# Side-chain choices for a minibinder against a HIT domain protein

The site on this HIT domain-containing protein, from an Oceanospirillaceae bacterium, mixes nonpolar side chains with charged and polar ones across helix, strand and loop. A binder has to cover the greasy parts while leaving the polar groups either a partner or access to water. The candidate is a helical minibinder of 74 residues.

Target sequence: MLAQPTDFHLDPRLEADCEFVVDLPISRLLLMNNASVPWFILVPRVDEATEMTHLAMPIQHQLLAEVNQVSQLLEQLYQPQNLNIGALGNVVSQLHIHVIGRFHSDPAWPSPVWGNLPNKPYIASELPKMLDKIRQRLG

Starting binder sequence: MTEEEFEKYYEIFKPSLSQFIDTYVLFYGEIPDDEIFEEFIDFIIESAKSQGVSEEDVIEIAFYYYREMRKKAQ

Predicted structure:
Amino acid sequence: MLAQPTDFHLDPRLEADCEFVVDLPISRLLLMNNASVPWFILVPRVDEATEMTHLAMPIQHQLLAEVNQVSQLLEQLYQPQNLNIGALGNVVSQLHIHVIGRFHSDPAWPSPVWGNLPNKPYIASELPKMLDKIRQRLG
Amino acid sequence: MTEEEFEKYYEIFKPSLSQFIDTYVLFYGEIPDDEIFEEFIDFIIESAKSQGVSEEDVIEIAFYYYREMRKKAQ
Repeated sequence: MLAQPTDFHLDPRLEADCEFVVDLPISRLLLMNNASVPWFILVPRVDEATEMTHLAMPIQHQLLAEVNQVSQLLEQLYQPQNLNIGALGNVVSQLHIHVIGRFHSDPAWPSPVWGNLPNKPYIASELPKMLDKIRQRLG
Repeated sequence: MTEEEFEKYYEIFKPSLSQFIDTYVLFYGEIPDDEIFEEFIDFIIESAKSQGVSEEDVIEIAFYYYREMRKKAQ
């Protein structure tokens, strides 16, 4: 049985690598700071959760609804050829779900993005406008 | 809370409350019971605090919406 969420702490590596977008009902939504592909991350705000099975089933269903919401947003804004959705906890153990837009032209195609993208941060002066656009579509 | 505050906050939280209940009905075929709904409210309390809404007010709004949905589900 998982403890009630009281104080949520985002893993420092996620905080360092990502931009905050918005808090959805369950998830903190982040944007990975790599402009090579549209790359969102949902972090359920449940302290000490490292796996989906640590969440009560109704909360897992709500998380899935939020993953689907973000997936639809990504499709509307970027029109990717497909999505990659997954959780990889080997380095950052805090449960976090990636939703990544993929293109035949992206630098990693057809490989997974991990280890296969150039370091290409978003232009800092343009980032606030982009985040505001994303927030407006979600809200 | 005042009637004006209630209307303001209701519009803020209704989408989240609606999404949870609709999703639950999709998977379980029924409205969640009080205990399950209370668990969900705990997730939105943190967001509410950042918007200056007290825990008590969030709970009042959430259960108002929930009771309305239970009436409709008869």

All structures and binding outcomes here are computed predictions, not laboratory measurements. Each step mutates the working design, meaning the best binder so far, and is judged against it.

1. The binder bearing T23Q, in helix 1, is predicted to stick to the target less well than the starting design. Glutamine replaces a short, branched side chain with a longer, flexible amide. Neither binder can be placed reliably on the target, so contacts offer no explanation. T23 stays.

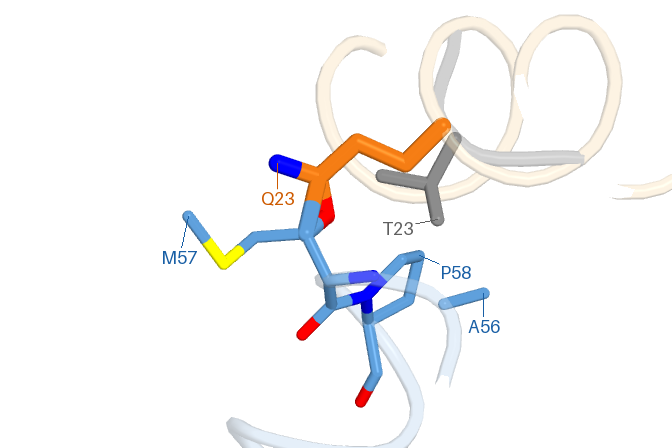
T23Q near target A56, M57 and P58, with the old binder laid onto the new pose; close-ups show the old side chain gray, the new one orange and target residues blue. Each close-up shows one of several predicted models, with close polar atoms joined by dashes; the text follows the consensus of the predictions, so the two can differ.

2. For predicted binding, Y24F in helix 1 is beneficial. The binder now takes a defined position, with its F24 resting against target P58. The mutation removes only a hydroxyl, which suggests that a plain ring suits the nonpolar proline surface, where a hydroxyl could be costly to bury. F24 joins the working design.

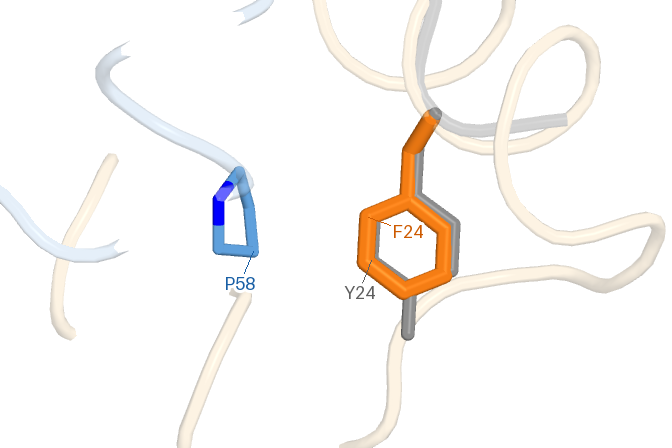
Y24F beside target P58.

3. The F20K/E39A/E46R variant is expected to bind far more weakly than the working design. Beforehand, binder F20 in helix 1 lies against target P58 and Q62, and E39 in helix 2 grazes target A56 and I59. Binder E46 meets target P5, hydrogen-bonds to the F8 backbone and forms a salt bridge with R45. The variant has no dependable placement. Losing the ring or bringing two arginines together could each hurt, and all three mutations are dropped.

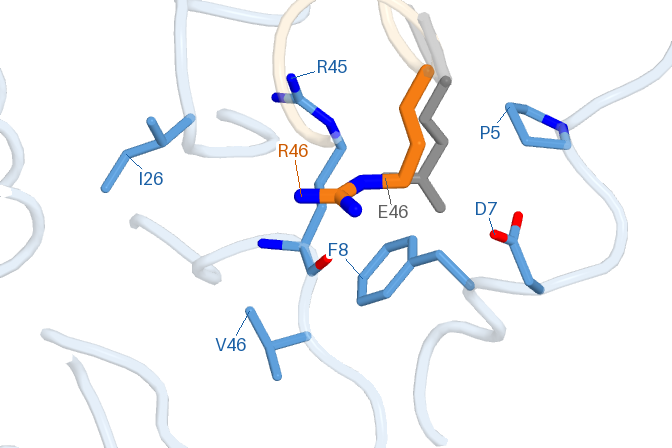
E46R laid onto the earlier pose, near target P5, D7, F8 and R45.

4. The binder bearing E39L/F43L/G52I is modelled to hold the target far worse, and is set aside. Binder F43, in helix 2, nestles among target I26, R45, V46 and I59, whereas E39 is peripheral and loop residue G52 only brushes target L2. No clear binding mode survives. Leucine may fill the ring's space poorly, but the lost loop glycine could also matter.

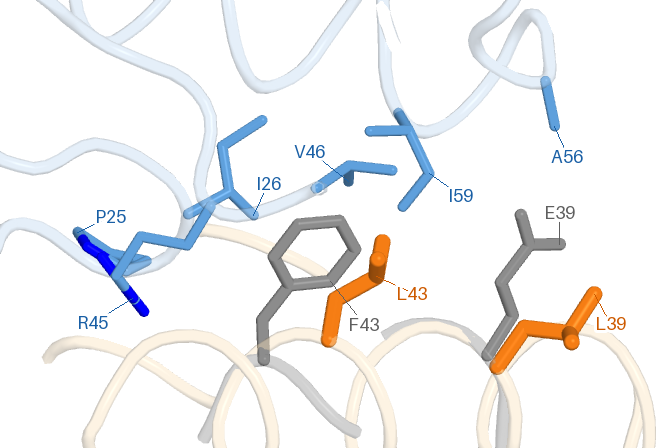
F43L and E39L laid onto the earlier pose, near target I26, R45, V46, A56 and I59.

5. For computed binding, F20L/F43Y is strongly detrimental. It removes the binder's ring at target P58 and Q62 and adds a hydroxyl to the ring beside target I26, V46 and I59, leaving the complex uncertain. Either mutation could spoil nonpolar packing, and the step cannot separate them. Both phenylalanines stay.

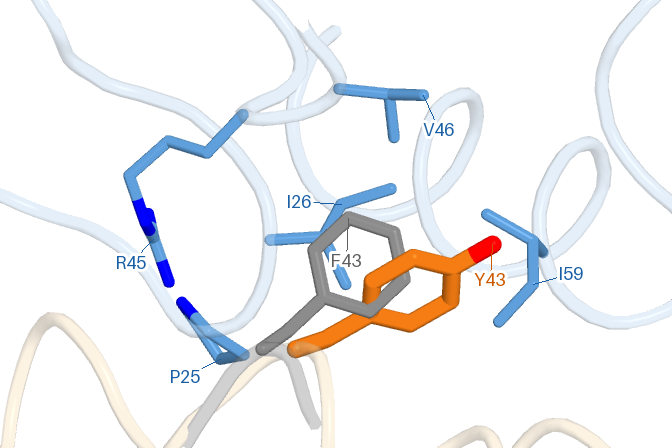
F43Y laid onto the earlier pose, among target I26, R45, V46 and I59.

6. The F43P variant is expected to bind far more weakly. Proline gives up the aromatic ring and lacks the amide hydrogen that a helix needs. It plausibly distorts helix 2 just where the binder backbone hydrogen-bonds to target R45. No reliable complex emerges, and F43 stays.

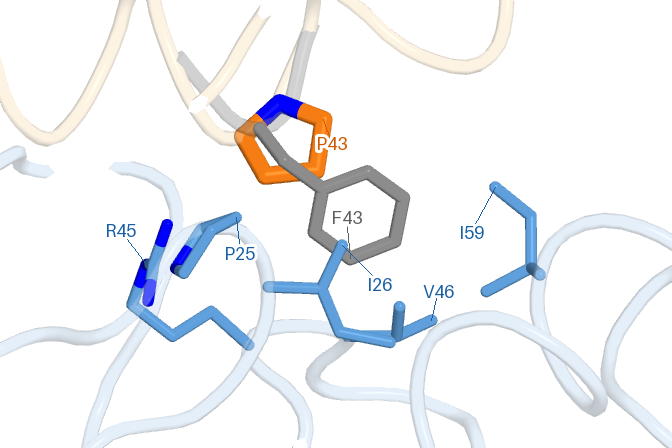
F43P laid onto the earlier pose, near target P25, I26, R45 and I59.

7. With F43M, the binder is predicted to stick far worse, and its position on the target becomes uncertain. Methionine is nonpolar and comfortable in a helix, so those properties alone seem insufficient. The patch around target I26, V46 and I59 may prefer a less flexible shape. The mutation is discarded.

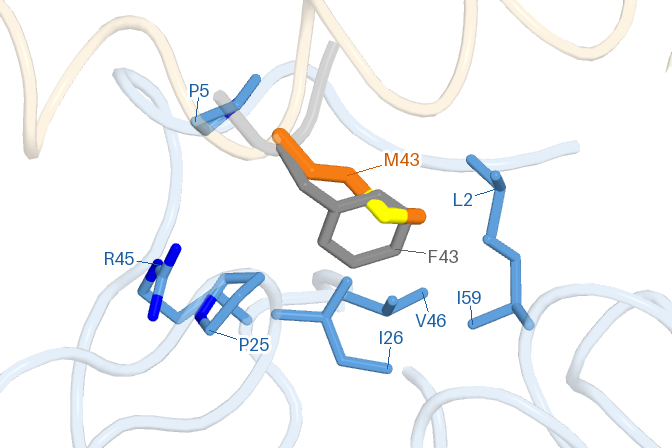
F43M with target I26, R45, V46 and I59.

8. In the prediction, T23S is detrimental to binding. Binder T23 leans on target H61, while the serine variant finds no settled placement. Serine keeps the hydroxyl but lacks the methyl group, so threonine's compact branch probably supplies useful packing or holds the hydroxyl in position. T23 is retained.

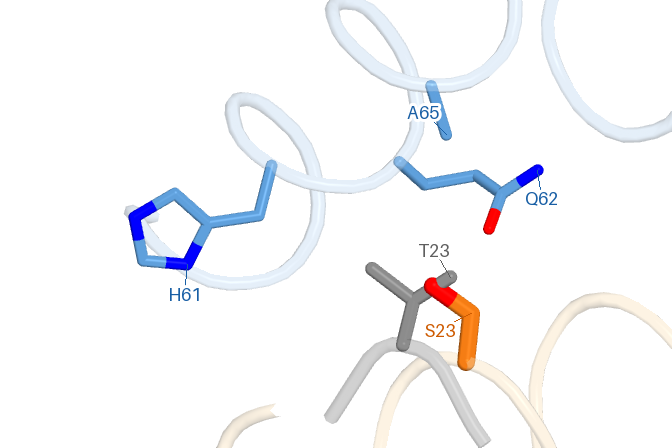
T23S near target H61, Q62 and A65.

9. The Y28R/K49V/S50E variant is predicted to show far weaker binding. Binder Y28, in helix 1, covers target P58 and H61 and hydrogen-bonds to the histidine. In helix 2, K49 contacts target P5 and S50 skims target L2 and A3. The variant cannot be placed with confidence. Losing the tyrosine is a plausible cause, though not an isolated one, and none of the mutations is kept.

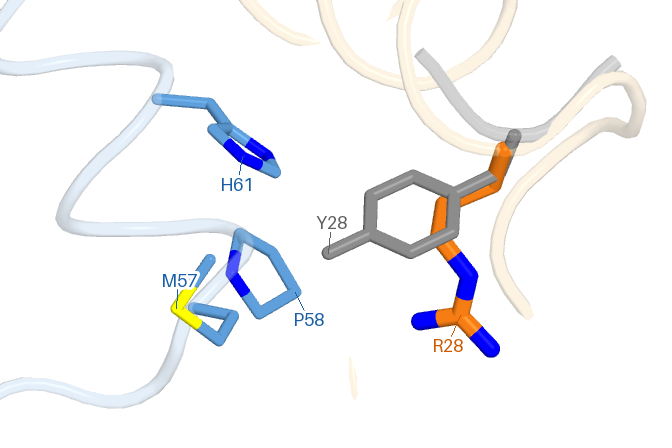
Y28R laid onto the earlier pose, beside target M57, P58 and H61.

10. The binder bearing F20Y is computed to hold the target far worse. Its original phenylalanine sits against target P58 and Q62, and one added hydroxyl is enough to unsettle the modelled complex. The ring's tip may have little room or no polar partner there. Binder F20 stays.

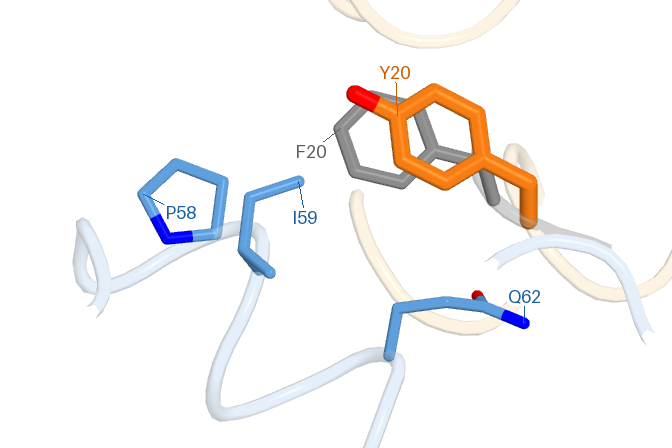
F20Y near target P58, I59 and Q62.

11. For predicted binding, E46T in helix 2 is highly beneficial. The glutamate pairs with target R45 but also lies close to the negative charge of target D7. Threonine surrenders the salt bridge, the P5 contact and the bond to the F8 backbone, yet still touches target F8 and R45 and hydrogen-bonds to the arginine. In helix 1, binder Q19 gains contact with target P25, and T23 moves from target H61 to a hydrogen bond with Q62. Relief of repulsion and a better-seated binder may together outweigh the lost ion pair. T46 is carried forward.

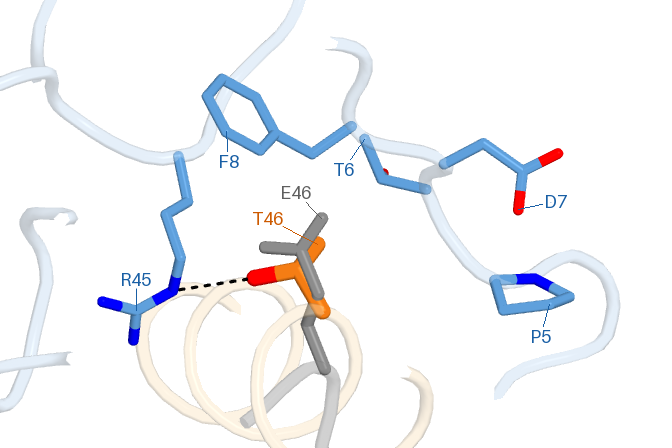
E46T among target P5, T6, D7, F8 and R45.

12. The F43I variant is expected to bind more weakly than the new working design. Isoleucine keeps the contacts with target I26, R45, V46 and I59, along with the backbone hydrogen bond, but binder S47 loses its hydrogen bond to target D23. A branched aliphatic group apparently occupies the patch without reproducing the ring's fit. F43 stays.

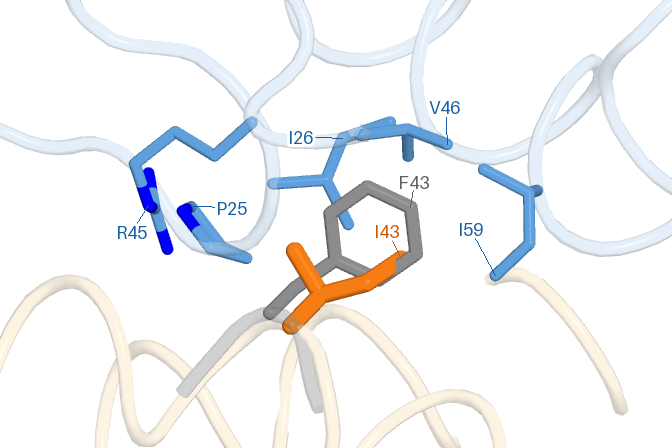
F43I among target I26, R45, V46 and I59.

13. The binder bearing F27Y, in helix 1, is predicted to stick about as well as the working design. Either ring lies against target H61, and the hydroxyl adds no new interaction, which suggests that it is simply tolerated. The working design is unchanged.

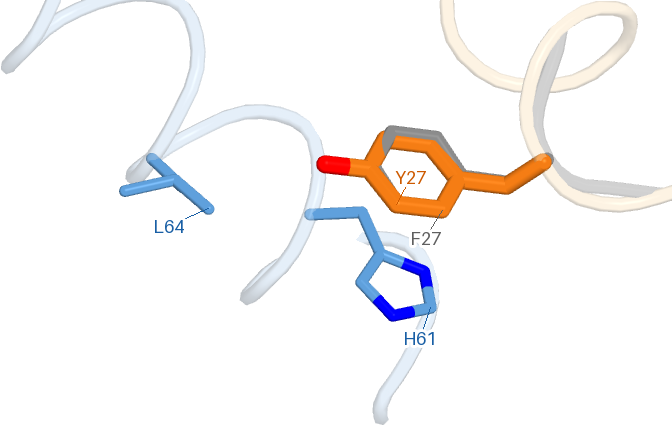
F27Y beside target H61 and L64.

14. For modelled binding, F20I is severely detrimental. Binder F20 now rests on target Q62, and with isoleucine no trustworthy arrangement is found. Together with the tyrosine result, this suggests a need for both the flat shape and the nonpolar tip of phenylalanine, which is kept.

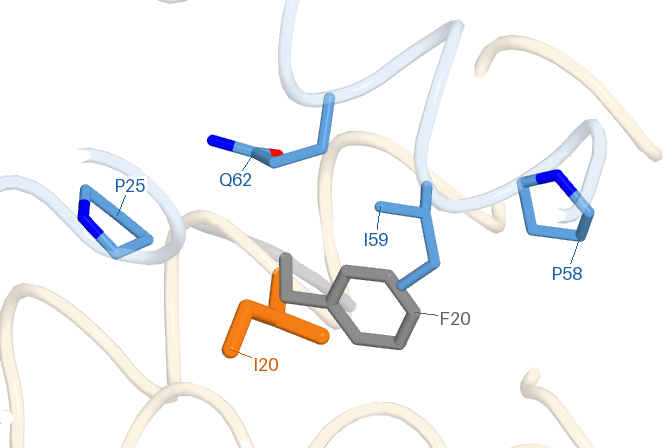
F20I laid onto the earlier pose, near target P25, P58, I59 and Q62.

15. The F43P variant, now made alongside T46, is expected to bind far more weakly. The ring's packing around target I26 and I59 again gives way to an uncertain complex. The gain from T46 apparently cannot offset a missing ring and a likely strained helix, so F43 remains.

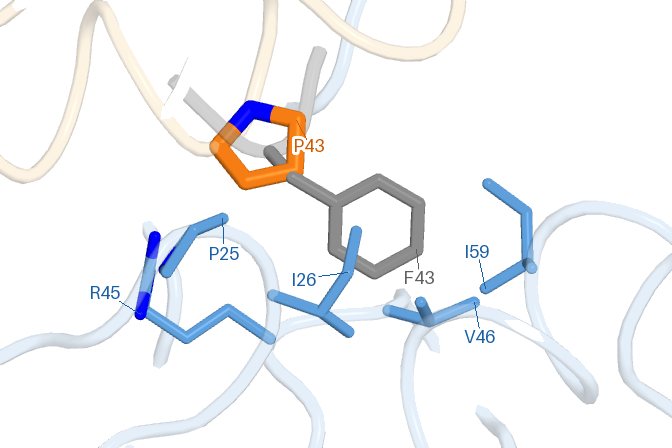
F43P with target P25, I26, R45, V46 and I59.

16. With E39M, the binder is computed to hold the target about as well as before. Methionine makes fuller contact with target A56, where glutamate only grazes A56 and I59. Extra nonpolar contact at this spot seems to be worth little, and E39 stays.

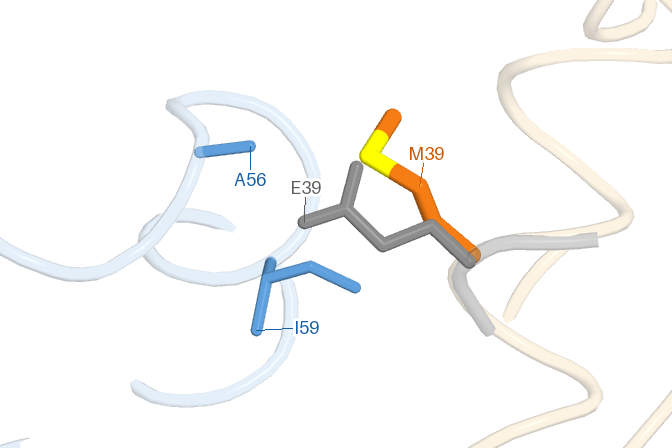
E39M near target A56 and I59.

17. For predicted binding, D42K/S50R in helix 2 is beneficial. Binder D42 lightly touches target L2 and T6, while K42 has no lasting contact. Binder S50 skims target D23 and R28, while R50 reaches the target's F20, despite the like charge of nearby R28. Binder Q19 also gains a hydrogen bond to target Q69. Arginine lying on an aromatic ring may explain the gain, as may a more positive helix near the target's aspartates. Neither mutation is tested alone, and both are carried forward.

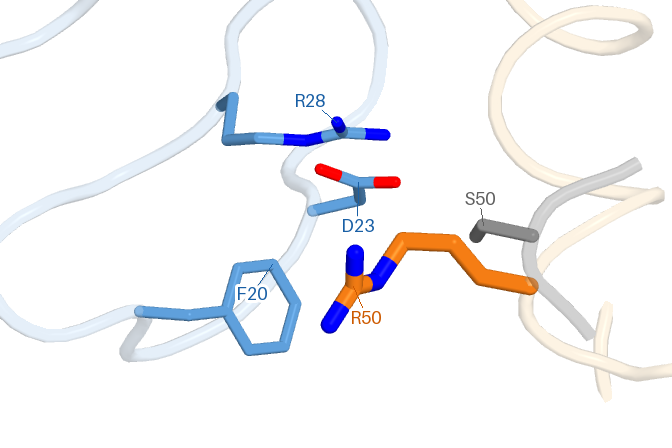
S50R near target F20, D23 and R28.

18. The I44V variant is expected to bind on par with the working design. Both side chains at this helix 2 position make only glancing contact with target P25 and R45, which probably explains why trimming a carbon matters little. Binder T46 picks up contact with target T6 without evident benefit. I44 stays.

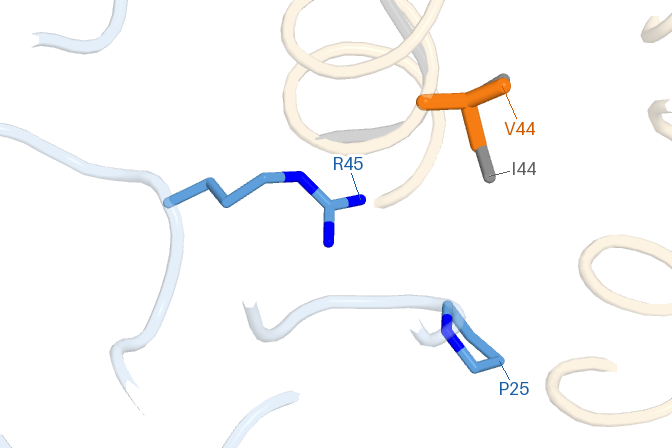
I44V near target P25 and R45.

19. The binder bearing F27Y/I36D/E55A is predicted to stick better than the working design. Binder Y27 keeps the contact with target H61, and D36 in helix 2 touches target P58 less than isoleucine does. In helix 3, A55 settles against target P5 in place of glutamate's faint contact with T6, and binder I45 joins it. Since F27Y alone is neutral in step 13, the new packing around P5 is a plausible source of the gain, but no single mutation can be credited. All three are kept.

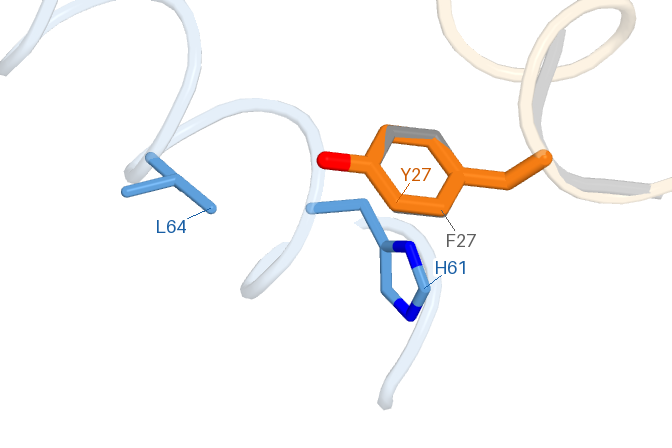
F27Y with target H61 and L64.

The best design overall carries Y24F/F27Y/I36D/D42K/E46T/S50R/E55A. It is predicted to bind far better than the starting design, with a confidently modelled interface.

Final binder sequence: MTEEEFEKYYEIFKPSLSQFIDTFVLYYGEIPDDEDFEEFIKFIITSAKRQGVSAEDVIEIAFYYYREMRKKAQ

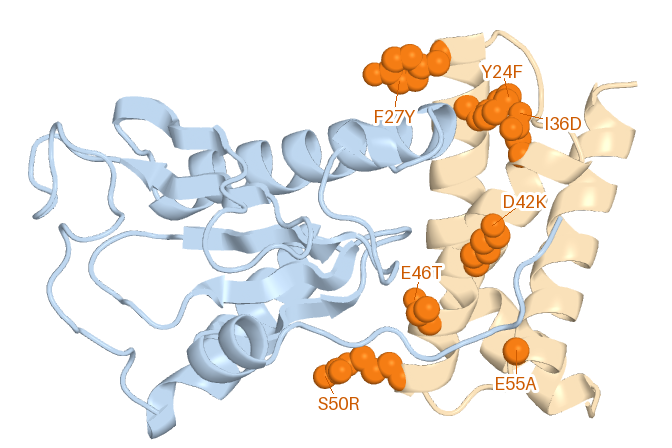
The whole final complex, with the target pale blue, the binder pale orange and side chains that differ from the start as orange spheres.

The predictions favor a binder that lays aromatic rings from two helices over the target's nonpolar surface. On helix 1, they favor phenylalanine at positions 20 and 24 against target P58, and threonine at 23, hydrogen-bonded to target Q62. Position 27 accepts phenylalanine or tyrosine against target H61, alongside binder Y28. On helix 2, they favor phenylalanine at 43, among target I26, R45, V46 and I59. Binder F40 covers target P25 and I26, though it is never varied.

Around this core, the predictions favor a small, neutral hydrogen-bonding residue at binder position 46, facing target R45, while binder K49 pairs with target D7. Arginine at 50 against target F20 and alanine at 55 against target P5 belong to favorable combinations, with their individual worth unresolved. The substitutions tried alone at binder positions 39 and 44 change little. The predictions argue against ring hydroxyls at 20 or 24, non-aromatic replacements at 20 or 43, serine or glutamine at 23, and glutamate at 46, where a salt bridge comes with a like charge close by.